# Designing an antibody Fv against a SUI1 domain-containing protein

The target is a SUI1 domain-containing protein from Oxymonadida.

Target sequence: MSTNIPGITQVDPFKSEIEETAAGADGLIHLRVQNRVGKKKVTTITGFNDMVNFDAVLKRLQKDFNCGGSIVDDKEFGRVLRVNGDFRDQLKKFLVDNGMVHENQIKIHVG

Starting Fv: VH: DVQLQESGPGLVKPSQSLSLTCTVTGYSITDYGLWNWIRQFPGNELEWMGYINQFDMTSYNPSLKSRISITRDTSKNQFFLQLNPVTTEDTATYYCARADTKNYLLDYWGQGTLVTVSA VL: DIKMTQSPSLMSASPGEKVTMTCSASSSVNKLYWYQQKPRSSPKPWIYLTSNLASGVPARFSGSGSGTSYSLTISSMEAEDAATYYCQQYSGLYYTFGAGTKLEIK

This is the structural model for those sequences.
């Protein structure tokens, strides 16, 4: 994305040509499920931009989904939010309902 | 019974900053909701300005993106509009409103506050 | 950016008449809303998600449409229905309003 905005100096912190969402530079949030020991599943969310308040999001998800979870830093995926269980569809709805991303910015990966 | 009430100066000079407060009672702004600012010009046109959610994420009307800031103070259950700089074209009645996150309806509106921008 | 066009901008109806007003979008939308506003009052939610009546809205009101074309219908005009009606869409994190249809009683 170009940072050249007509009539704006490069030091104006309020100017942007791109739409700001929770998605980071590649514009996509990825929802994946990983199988764990004992048929347990973990859903991961990757692709958040740096400005997302991960702790607040996780706290709300744990309350509303009655699940455990964590935030980890991954060398490949950066900051990863994890919730215990398969919540891919519910997480998509949660992110869209809270006005965080466009529906077309979410990719649900099949197992 | 959710209630929203706008407050702030009714007169602002061009090139200065417009700052408004929305005070919410009967519902926590840290719970589900999109907390919106909407304005109505003297010709009755409505313009959505932006919202803030429970996670402090914002969405702004692209036409205002360079001038607008929406923030909140959860300890006072308030959210704020700042528009800087303003011109006489920003003269309008300013509303705050909640959107329901289930259906996105703007279901509760404040009574509105008139802001006049003039020298 | 999606533009919403309402037609007509002004109309009148006698008590008992059927009233239909329209709302057109510059591209397809799927979340369409209507608000009623009377003088010196804030807009009130009226119809949500195309066809659902908001709380307290009389049954003589209905909404319909899809894609780029939507309408609000009053089956039998009453004096209290005189107001301005705004359509509005929500998509992709933002809201867009139409310019309104002012409905007067004859």
């Amino acid at each position: 994305m170009s940072t050249n905005i007509p009539g704006i100096t490069q030091v104006d912190p309020f100017k942007s040509e791109i739409e700001e969402t929770a998605a980071g530079a590649d514009g996509l949030i990825h929802l994946r499920v990983q199988n764990r020991v004992g048929k347990k599943k973990v859903t991961t969310i990757t692709g958040f931009n740096d400005m997302v308040n991960f702790d607040a999001v996780l706290k709300r998800l744990q309350k509303d989904f009655n699940c455990g979870g964590s935030i980890v830093d991954d060398k490949e995926f950066g900051r990863v939010l994890r919730v215990n269980g398969d919540f891919r569809d519910q997480l998509k709805k949660f992110l869209v309902d809270n006005g965080m991303v466009h529906e077309n910015q979410i990719k649900i990966h099949v197992g | 019974d959710v209630q929203l009430q706008e407050s702030g100066p009714g007169l602002v000079k061009p090139s200065q900053s417009l700052s408004l407060t929305c005070t919410v009672t009967g519902y926590s702004i840290t719970d589900y909701g999109l907390w919106n600012w909407i304005r109505q010009f003297p010709g009755n046109e409505l313009e959505w300005m932006g919202y803030i959610n429970q996670f402090d994420m914002t969405s702004y009307n692209p036409s205002l993106k360079s001038r607008i800031s929406i923030t909140r103070d959860t300890s006072k259950n308030q959210f704020f509009l700042q528009l800087n700089p303003v011109t006489t074209e920003d003269t309008a009645t300013y509303y705050c409103a909640r959107a329901d996150t289930k259906n996105y309806l703007l279901d509760y509106w404040g009574q509105g506050t008139l802001v006049t921008v003039s020298a | 950016d999606i533009k919403m066009t309402q037609s007509p901008s002004l109309m009148s109806a006698s008590p008992g008449e059927k009233v239909t007003m329209t709302c057109s979008a510059s591209s397809s939308v799927n979340k369409l809303y209507w608000y009623q506003q009377k003088p010196r009052s804030s807009p009130k939610p009226w119809i949500y998600l195309t066809s659902n009546l908001a709380s307290g809205v009389p049954a003589r009101f209905s909404g319909s449409g899809s894609g780029t074309s939507y309408s609000l219908t009053i089956s039998s005009m009453e004096a209290e229905d005189a107001a301005t009606y705004y359509c509005q869409q929500y998509s992709g994190l933002y809201y867009t309003f139409g310019a309104g249809t002012k409905l007067e009683i004859k």

All structures and binding outcomes here are computed predictions, not measurements.

## The heavy loops at target residues 60–64 and 97–99

Is it worth making heavy p.Tyr51Trp and p.Thr101Asp (numbering sequentially along each chain)? Probably not; binding is predicted to fall sharply, so the starting design stays. Heavy Tyr51, in CDR-H2, rests against target Gly99 and hydrogen-bonds to its backbone, while heavy Thr101 only grazes target Asp97. The variant cannot be placed reliably. Tryptophan may fit poorly, or aspartate may repel target Asp97.

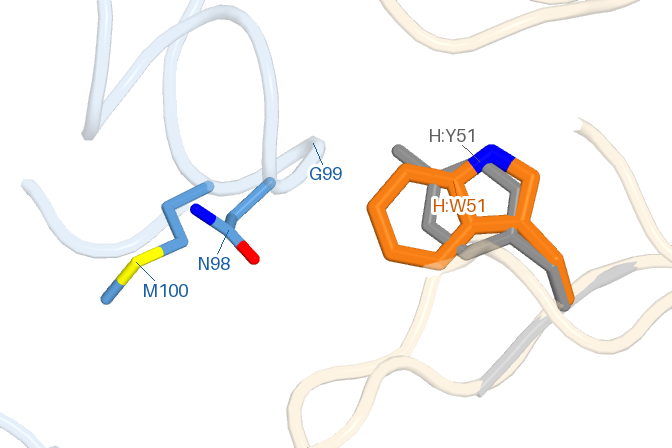
Heavy p.Tyr51Trp overlaid on the earlier pose, with the old side chain gray, the new one orange, and target Asn98, Gly99 and Met100 blue. Each close-up shows one of several predicted models, with close polar atoms joined by dashes; the text counts only contacts that most of the models share.

Would heavy p.Tyr32Ile and p.Tyr51Trp give a stronger or weaker binder? Much weaker, by prediction. Heavy Tyr32, in CDR-H1, lies against target Arg60, Asp64, Phe94 and Asn98 and hydrogen-bonds to Asp64, which an isoleucine side chain cannot do. No dependable pose emerges. Heavy Trp51 is shared with the previous variant, making it a suspect without isolating it.

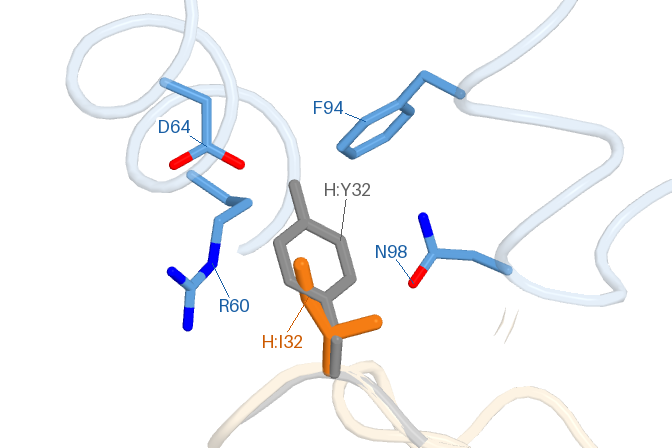
Heavy p.Tyr32Ile overlaid on the earlier pose, beside target Arg60, Asp64, Phe94 and Asn98.

Is binding lost with heavy p.Tyr104Lys? No, a gain is predicted, and this becomes the best design so far. The CDR-H3 tyrosine leans on and hydrogen-bonds to target Asp97; lysine bonds to that residue's backbone. A positive charge near the aspartate plausibly helps, even though heavy Tyr32 loses its packing against target Asp64.

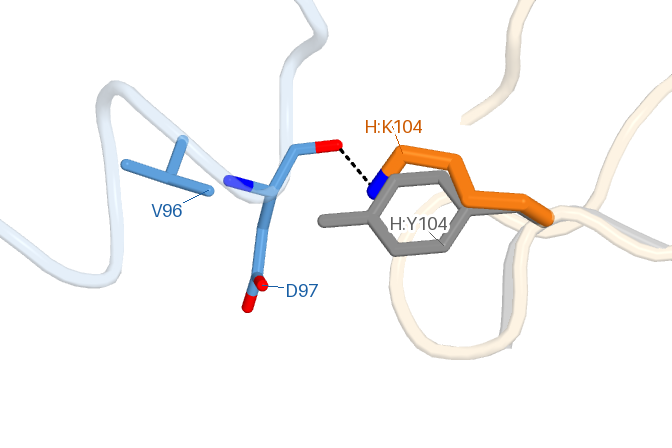
Heavy p.Tyr104Lys near target Val96 and Asp97, with the old binder overlaid on the new pose.

## CDR-H2, CDR-L3 and their neighbours

Are heavy p.Met57Val and light p.Tyr94Arg neutral for binding? No, the pair is predicted to be beneficial, and both are carried forward. Heavy Val57 keeps methionine's contact with target Met100 and trades target Thr21 for Ala22 and Val52. Light Arg94 forms a salt bridge with target Glu20, where tyrosine had no lasting contact.

The pose also shifts: heavy Phe55 and Asp56 gain hydrogen bonds to target Asn53, heavy Thr101 meets target Asn98, and heavy Gln54 loses its bond to target Arg60. Neither replacement can take sole credit.

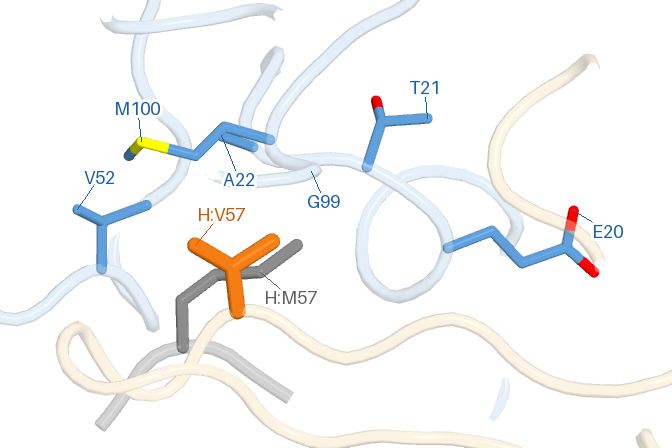
Heavy p.Met57Val among target Thr21, Ala22, Val52 and Met100.

Are heavy p.Leu34Phe, p.Tyr51Ile and p.Val57Pro with light p.Tyr90Leu likely to harm binding? Yes, severe harm is predicted. Heavy Leu34 and light Tyr90 only brush the target near Gly99. Isoleucine removes the hydroxyl of heavy Tyr51, and proline may distort CDR-H2, but without a trustworthy pose the cause stays open.

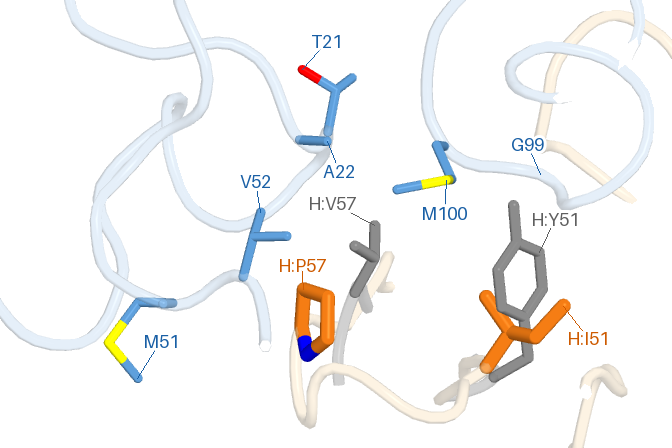
Heavy p.Val57Pro and p.Tyr51Ile overlaid on the earlier pose, near target Ala22, Val52, Gly99 and Met100.

How would you categorise heavy p.Tyr32Gln, p.Leu34Trp and p.Val57Leu with light p.Arg94Lys: affinity-enhancing, affinity-reducing or affinity-neutral? Strongly affinity-reducing, as modelled. Heavy Gln32 loses the bond to target Asp64 and scarcely reaches Arg60, heavy Leu57 retains only target Met100, and light Lys94 preserves the salt bridge.

Heavy Trp34 gains a bond to the backbone of target Asn98 and presses on Gly99, but heavy Tyr51 loses its hold there, suggesting competition for space. The salt bridge from heavy Asp31 to target Arg60 also disappears.

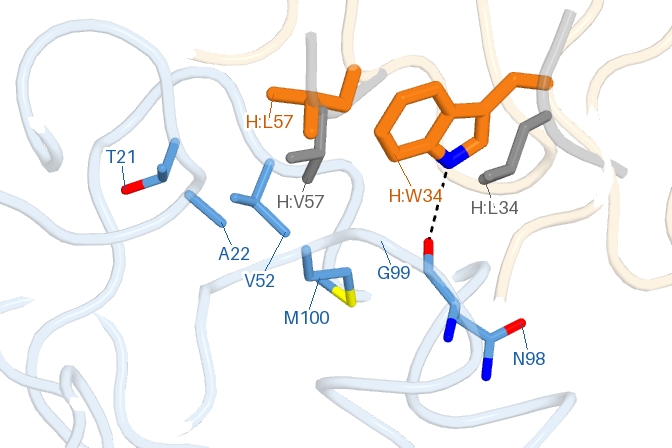
Heavy p.Val57Leu and p.Leu34Trp with target Ala22, Val52, Asn98, Gly99 and Met100.

## The target helices and adjoining loops

Is it worth making heavy p.Asp31Glu, p.Gln54Pro and p.Thr101Glu with light p.Val29Ile? Probably, yes. A gain in binding is predicted, and all four enter the best design so far. Heavy Glu31 forms its salt bridge with target Lys63 instead of Arg60, perhaps through its longer reach, while its backbone bonds to Arg60.

Heavy Pro54 gives up a hydrogen bond to target Asn98, and heavy Glu101 contacts target Asp97 instead of Asn98. Heavy Leu34 takes over from Tyr32 against target Asn98. Light position 29 has no stable contact either way. The individual contributions cannot be separated.

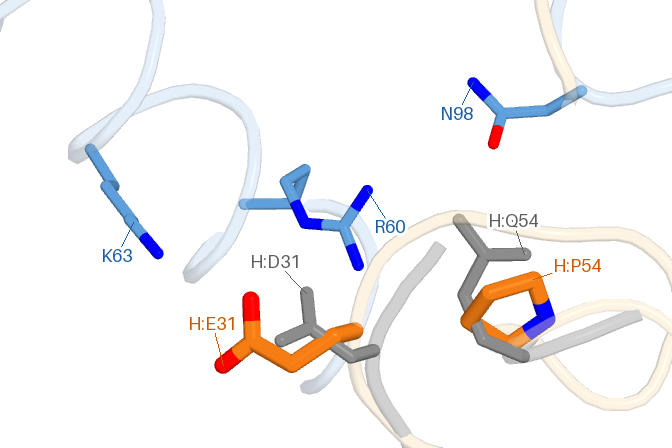
Heavy p.Asp31Glu and p.Gln54Pro with target Arg60, Lys63 and Asn98.

Would heavy p.Val57Tyr, p.Ser59Gly and p.Lys102Leu with light p.Tyr90His make a stronger or weaker binder? Far weaker, the prediction says, with no reliable pose. Of the original residues, only heavy Val57 has substantial contact, against target Ala22 and Met100. Tyrosine may be too bulky there, although the other replacements could disturb the loops.

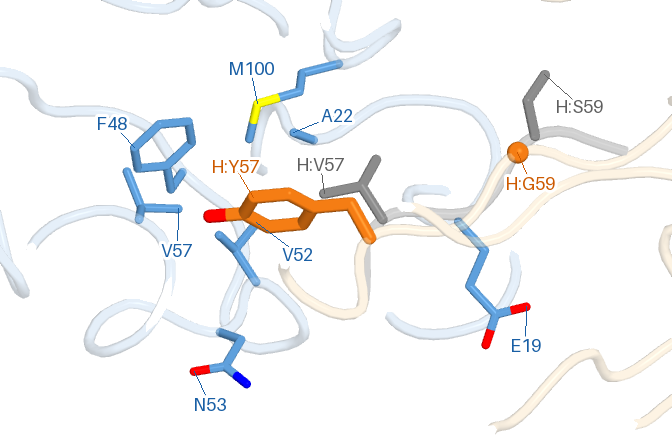
Heavy p.Val57Tyr and p.Ser59Gly overlaid on the earlier pose, near target Ala22, Val52 and Met100.

Is binding lost with heavy p.Tyr51Ser, p.Phe55Leu and p.Ser59His plus light p.Gly92Leu? Yes, predicted binding declines steeply. Heavy Phe55 nestles among target Ala56, Val57, Arg60, Phe94, Asn98 and Met100, whereas heavy Ser59 and light Gly92 make little or no contact. Removing both aromatic rings plausibly leaves gaps, but the new contacts are uncertain.

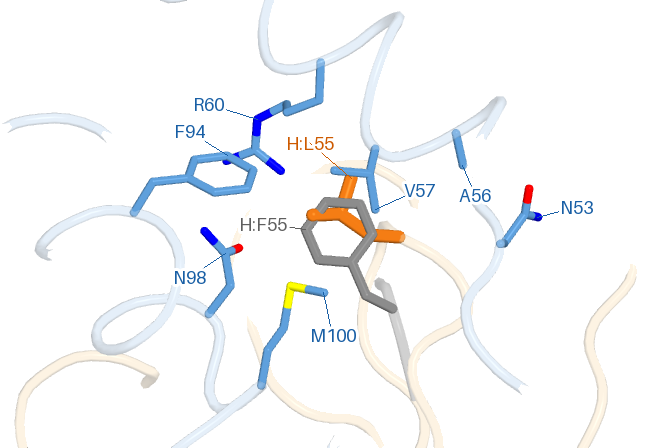
Heavy p.Phe55Leu among target Ala56, Val57, Arg60, Phe94 and Met100.

Is light p.Leu93Tyr neutral for binding? No, it is predicted to be detrimental. Both side chains touch target Gly99, Val101 and His102. Tyrosine exchanges target Thr21 for Val96 and adds a hydrogen bond to the Val101 backbone. Leucine's fit apparently matters more than the added bond.

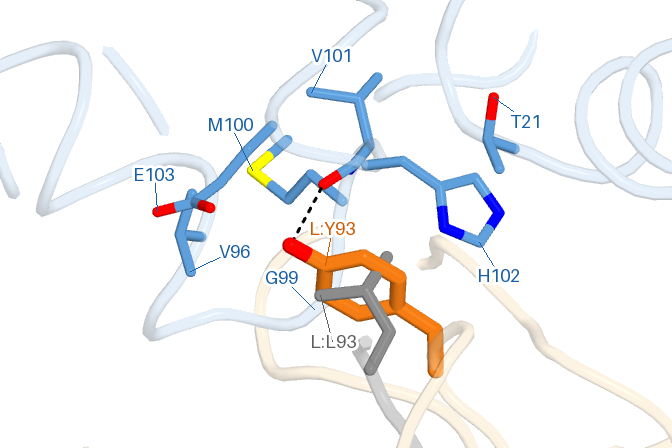
Light p.Leu93Tyr with target Thr21, Val96, Gly99, Val101 and His102.

Are heavy p.Tyr32Phe, p.Leu34Phe, p.Phe55Tyr and p.Tyr60Gln likely to harm binding? Yes, a large loss is expected. Heavy Phe32 lacks the hydroxyl that bonds to target Asp64, heavy Thr30 and Glu31 lose their backbone bonds to target Arg60, and the bridge to target Lys63 goes.

New contacts seemingly fail to compensate: heavy Phe34 reaches target Gly99, while heavy Tyr55 hydrogen-bonds and heavy Glu101 salt-bridges to target Arg60. Heavy position 60 stays out of steady contact.

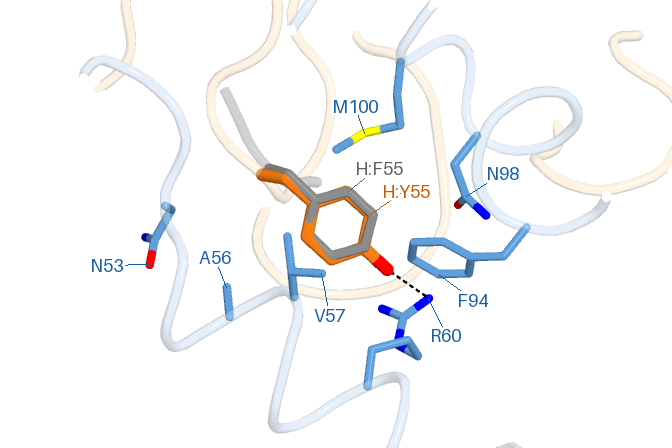
Heavy p.Phe55Tyr with target Asn53, Val57, Arg60, Phe94 and Met100.

## The polar rim and the hydrophobic patch

Are heavy p.Thr30Asp and p.Lys104Glu affinity-enhancing, affinity-reducing or affinity-neutral? Affinity-reducing, by prediction. Heavy Asp30 keeps the backbone bond to target Arg60, but heavy Glu104 replaces lysine's bond to target Asp97 with a nearby like charge. Heavy Asp56 and Glu101 also lose packing against target Asn53 and Asp97, respectively. Repulsion is the likelier explanation, though it is not isolated.

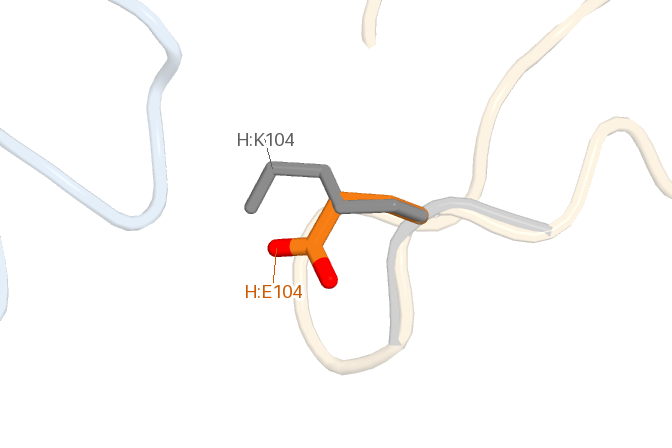
Heavy p.Lys104Glu, with the old binder overlaid on the new pose and no target residue close enough to draw.

Is heavy p.Thr30Pro worth making? Not for binding; little change is expected, so threonine stays. Proline loses the backbone hydrogen bond to target Arg60 and makes no lasting contact, suggesting that this bond is dispensable.

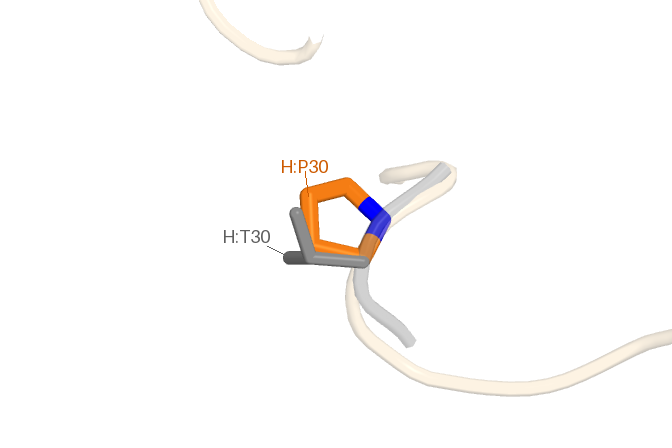
Heavy p.Thr30Pro, with no target residue near enough to show.

Would heavy p.Pro54Trp, p.Thr58Lys and p.Lys104Arg with light p.Leu93Ser strengthen or weaken binding? They are predicted to weaken it greatly, leaving no credible pose. Serine probably forfeits the nonpolar packing of light Leu93, and tryptophan may crowd the spot where heavy Pro54 skims target Ala56, Arg60 and Asn98. Heavy Thr58 only grazes target Glu20, and heavy Arg104 keeps the positive charge; their roles are unresolved.

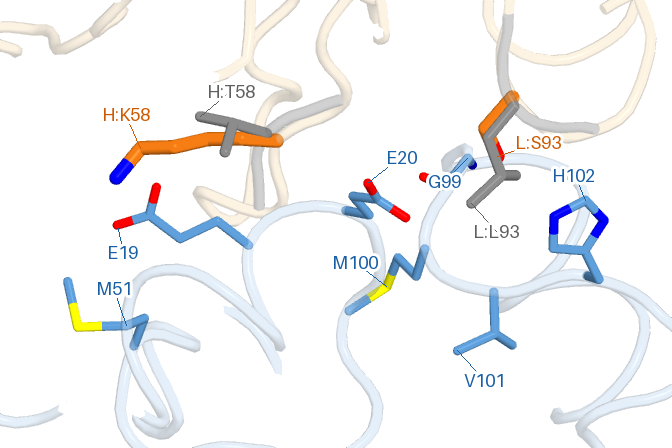
Light p.Leu93Ser and heavy p.Thr58Lys overlaid on the earlier pose, near target Glu20, Gly99, Val101 and His102.

Is binding lost with light p.Arg94Lys? No, it is predicted to be preserved, and arginine is kept. In the best design so far, light Arg94 no longer has its earlier salt bridge or any steady target contact. Lysine merely brushes target Glu17, so little appears to be at stake.

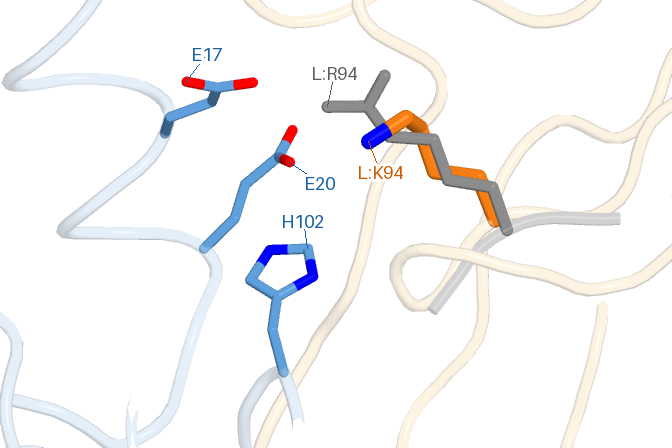
Light p.Arg94Lys with target Glu17, Glu20 and His102.

Are heavy p.Tyr51Arg and p.Phe55Met with light p.Gly92Leu and p.Leu93Asn neutral for binding? No, they are predicted to be highly detrimental. Heavy Arg51 loses the bond to target Gly99, heavy Met55 misses target Arg60, and light Asn93 lets go of target Thr21 and Val101. Heavy Lys65 also loses its salt bridge to target Glu20. Closer contact between light Leu92 and target His102 apparently cannot offset these losses.

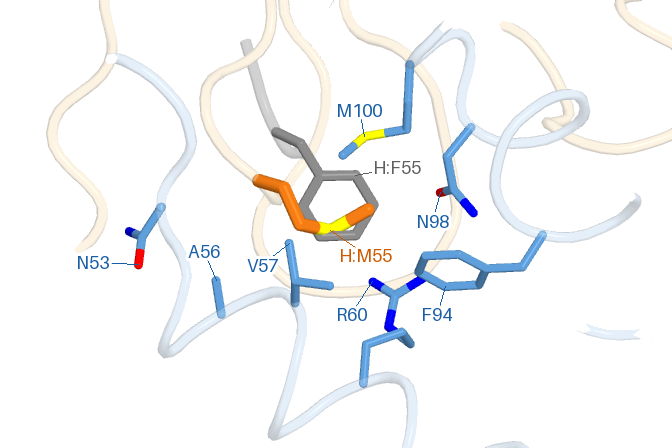
Heavy p.Phe55Met with target Ala56, Val57, Arg60, Phe94 and Met100.

## The whole interface

The best design overall carries heavy p.Asp31Glu, p.Gln54Pro, p.Met57Val, p.Thr101Glu and p.Tyr104Lys with light p.Val29Ile and p.Tyr94Arg. It is predicted to bind far better than the start, with a confidently modelled interface.

Final Fv: VH: DVQLQESGPGLVKPSQSLSLTCTVTGYSITEYGLWNWIRQFPGNELEWMGYINPFDVTSYNPSLKSRISITRDTSKNQFFLQLNPVTTEDTATYYCARADEKNKLLDYWGQGTLVTVSA VL: DIKMTQSPSLMSASPGEKVTMTCSASSSINKLYWYQQKPRSSPKPWIYLTSNLASGVPARFSGSGSGTSYSLTISSMEAEDAATYYCQQYSGLRYTFGAGTKLEIK

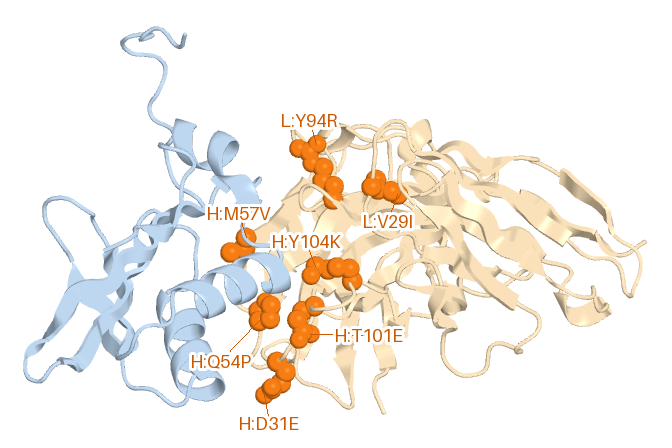
The final complex, with the target pale blue, the binder pale orange and side chains that differ from the start as orange spheres.

The predictions favor an aromatic core: heavy Phe55 on the patch around target Val57, Phe94 and Met100, heavy Tyr51 bonding to target Gly99, and heavy Tyr32 bonding to target Asp64. Every variant replacing one of these fares far worse, though always alongside other replacements. Beside that core, they favor moderate aliphatic side chains at heavy Leu34, heavy Val57 and light Leu93.

At the rim, they favor heavy Lys104 near target Asp97, the only gain traced to a single replacement, and less certainly heavy Glu31 facing target Lys63. Heavy position 30 tolerates proline and light position 94 tolerates lysine. The predictions argue against an acid at heavy 104, bulky rings at heavy 34, heavy 57 or light 93, and new hydrogen bonds gained at the expense of the core's fit.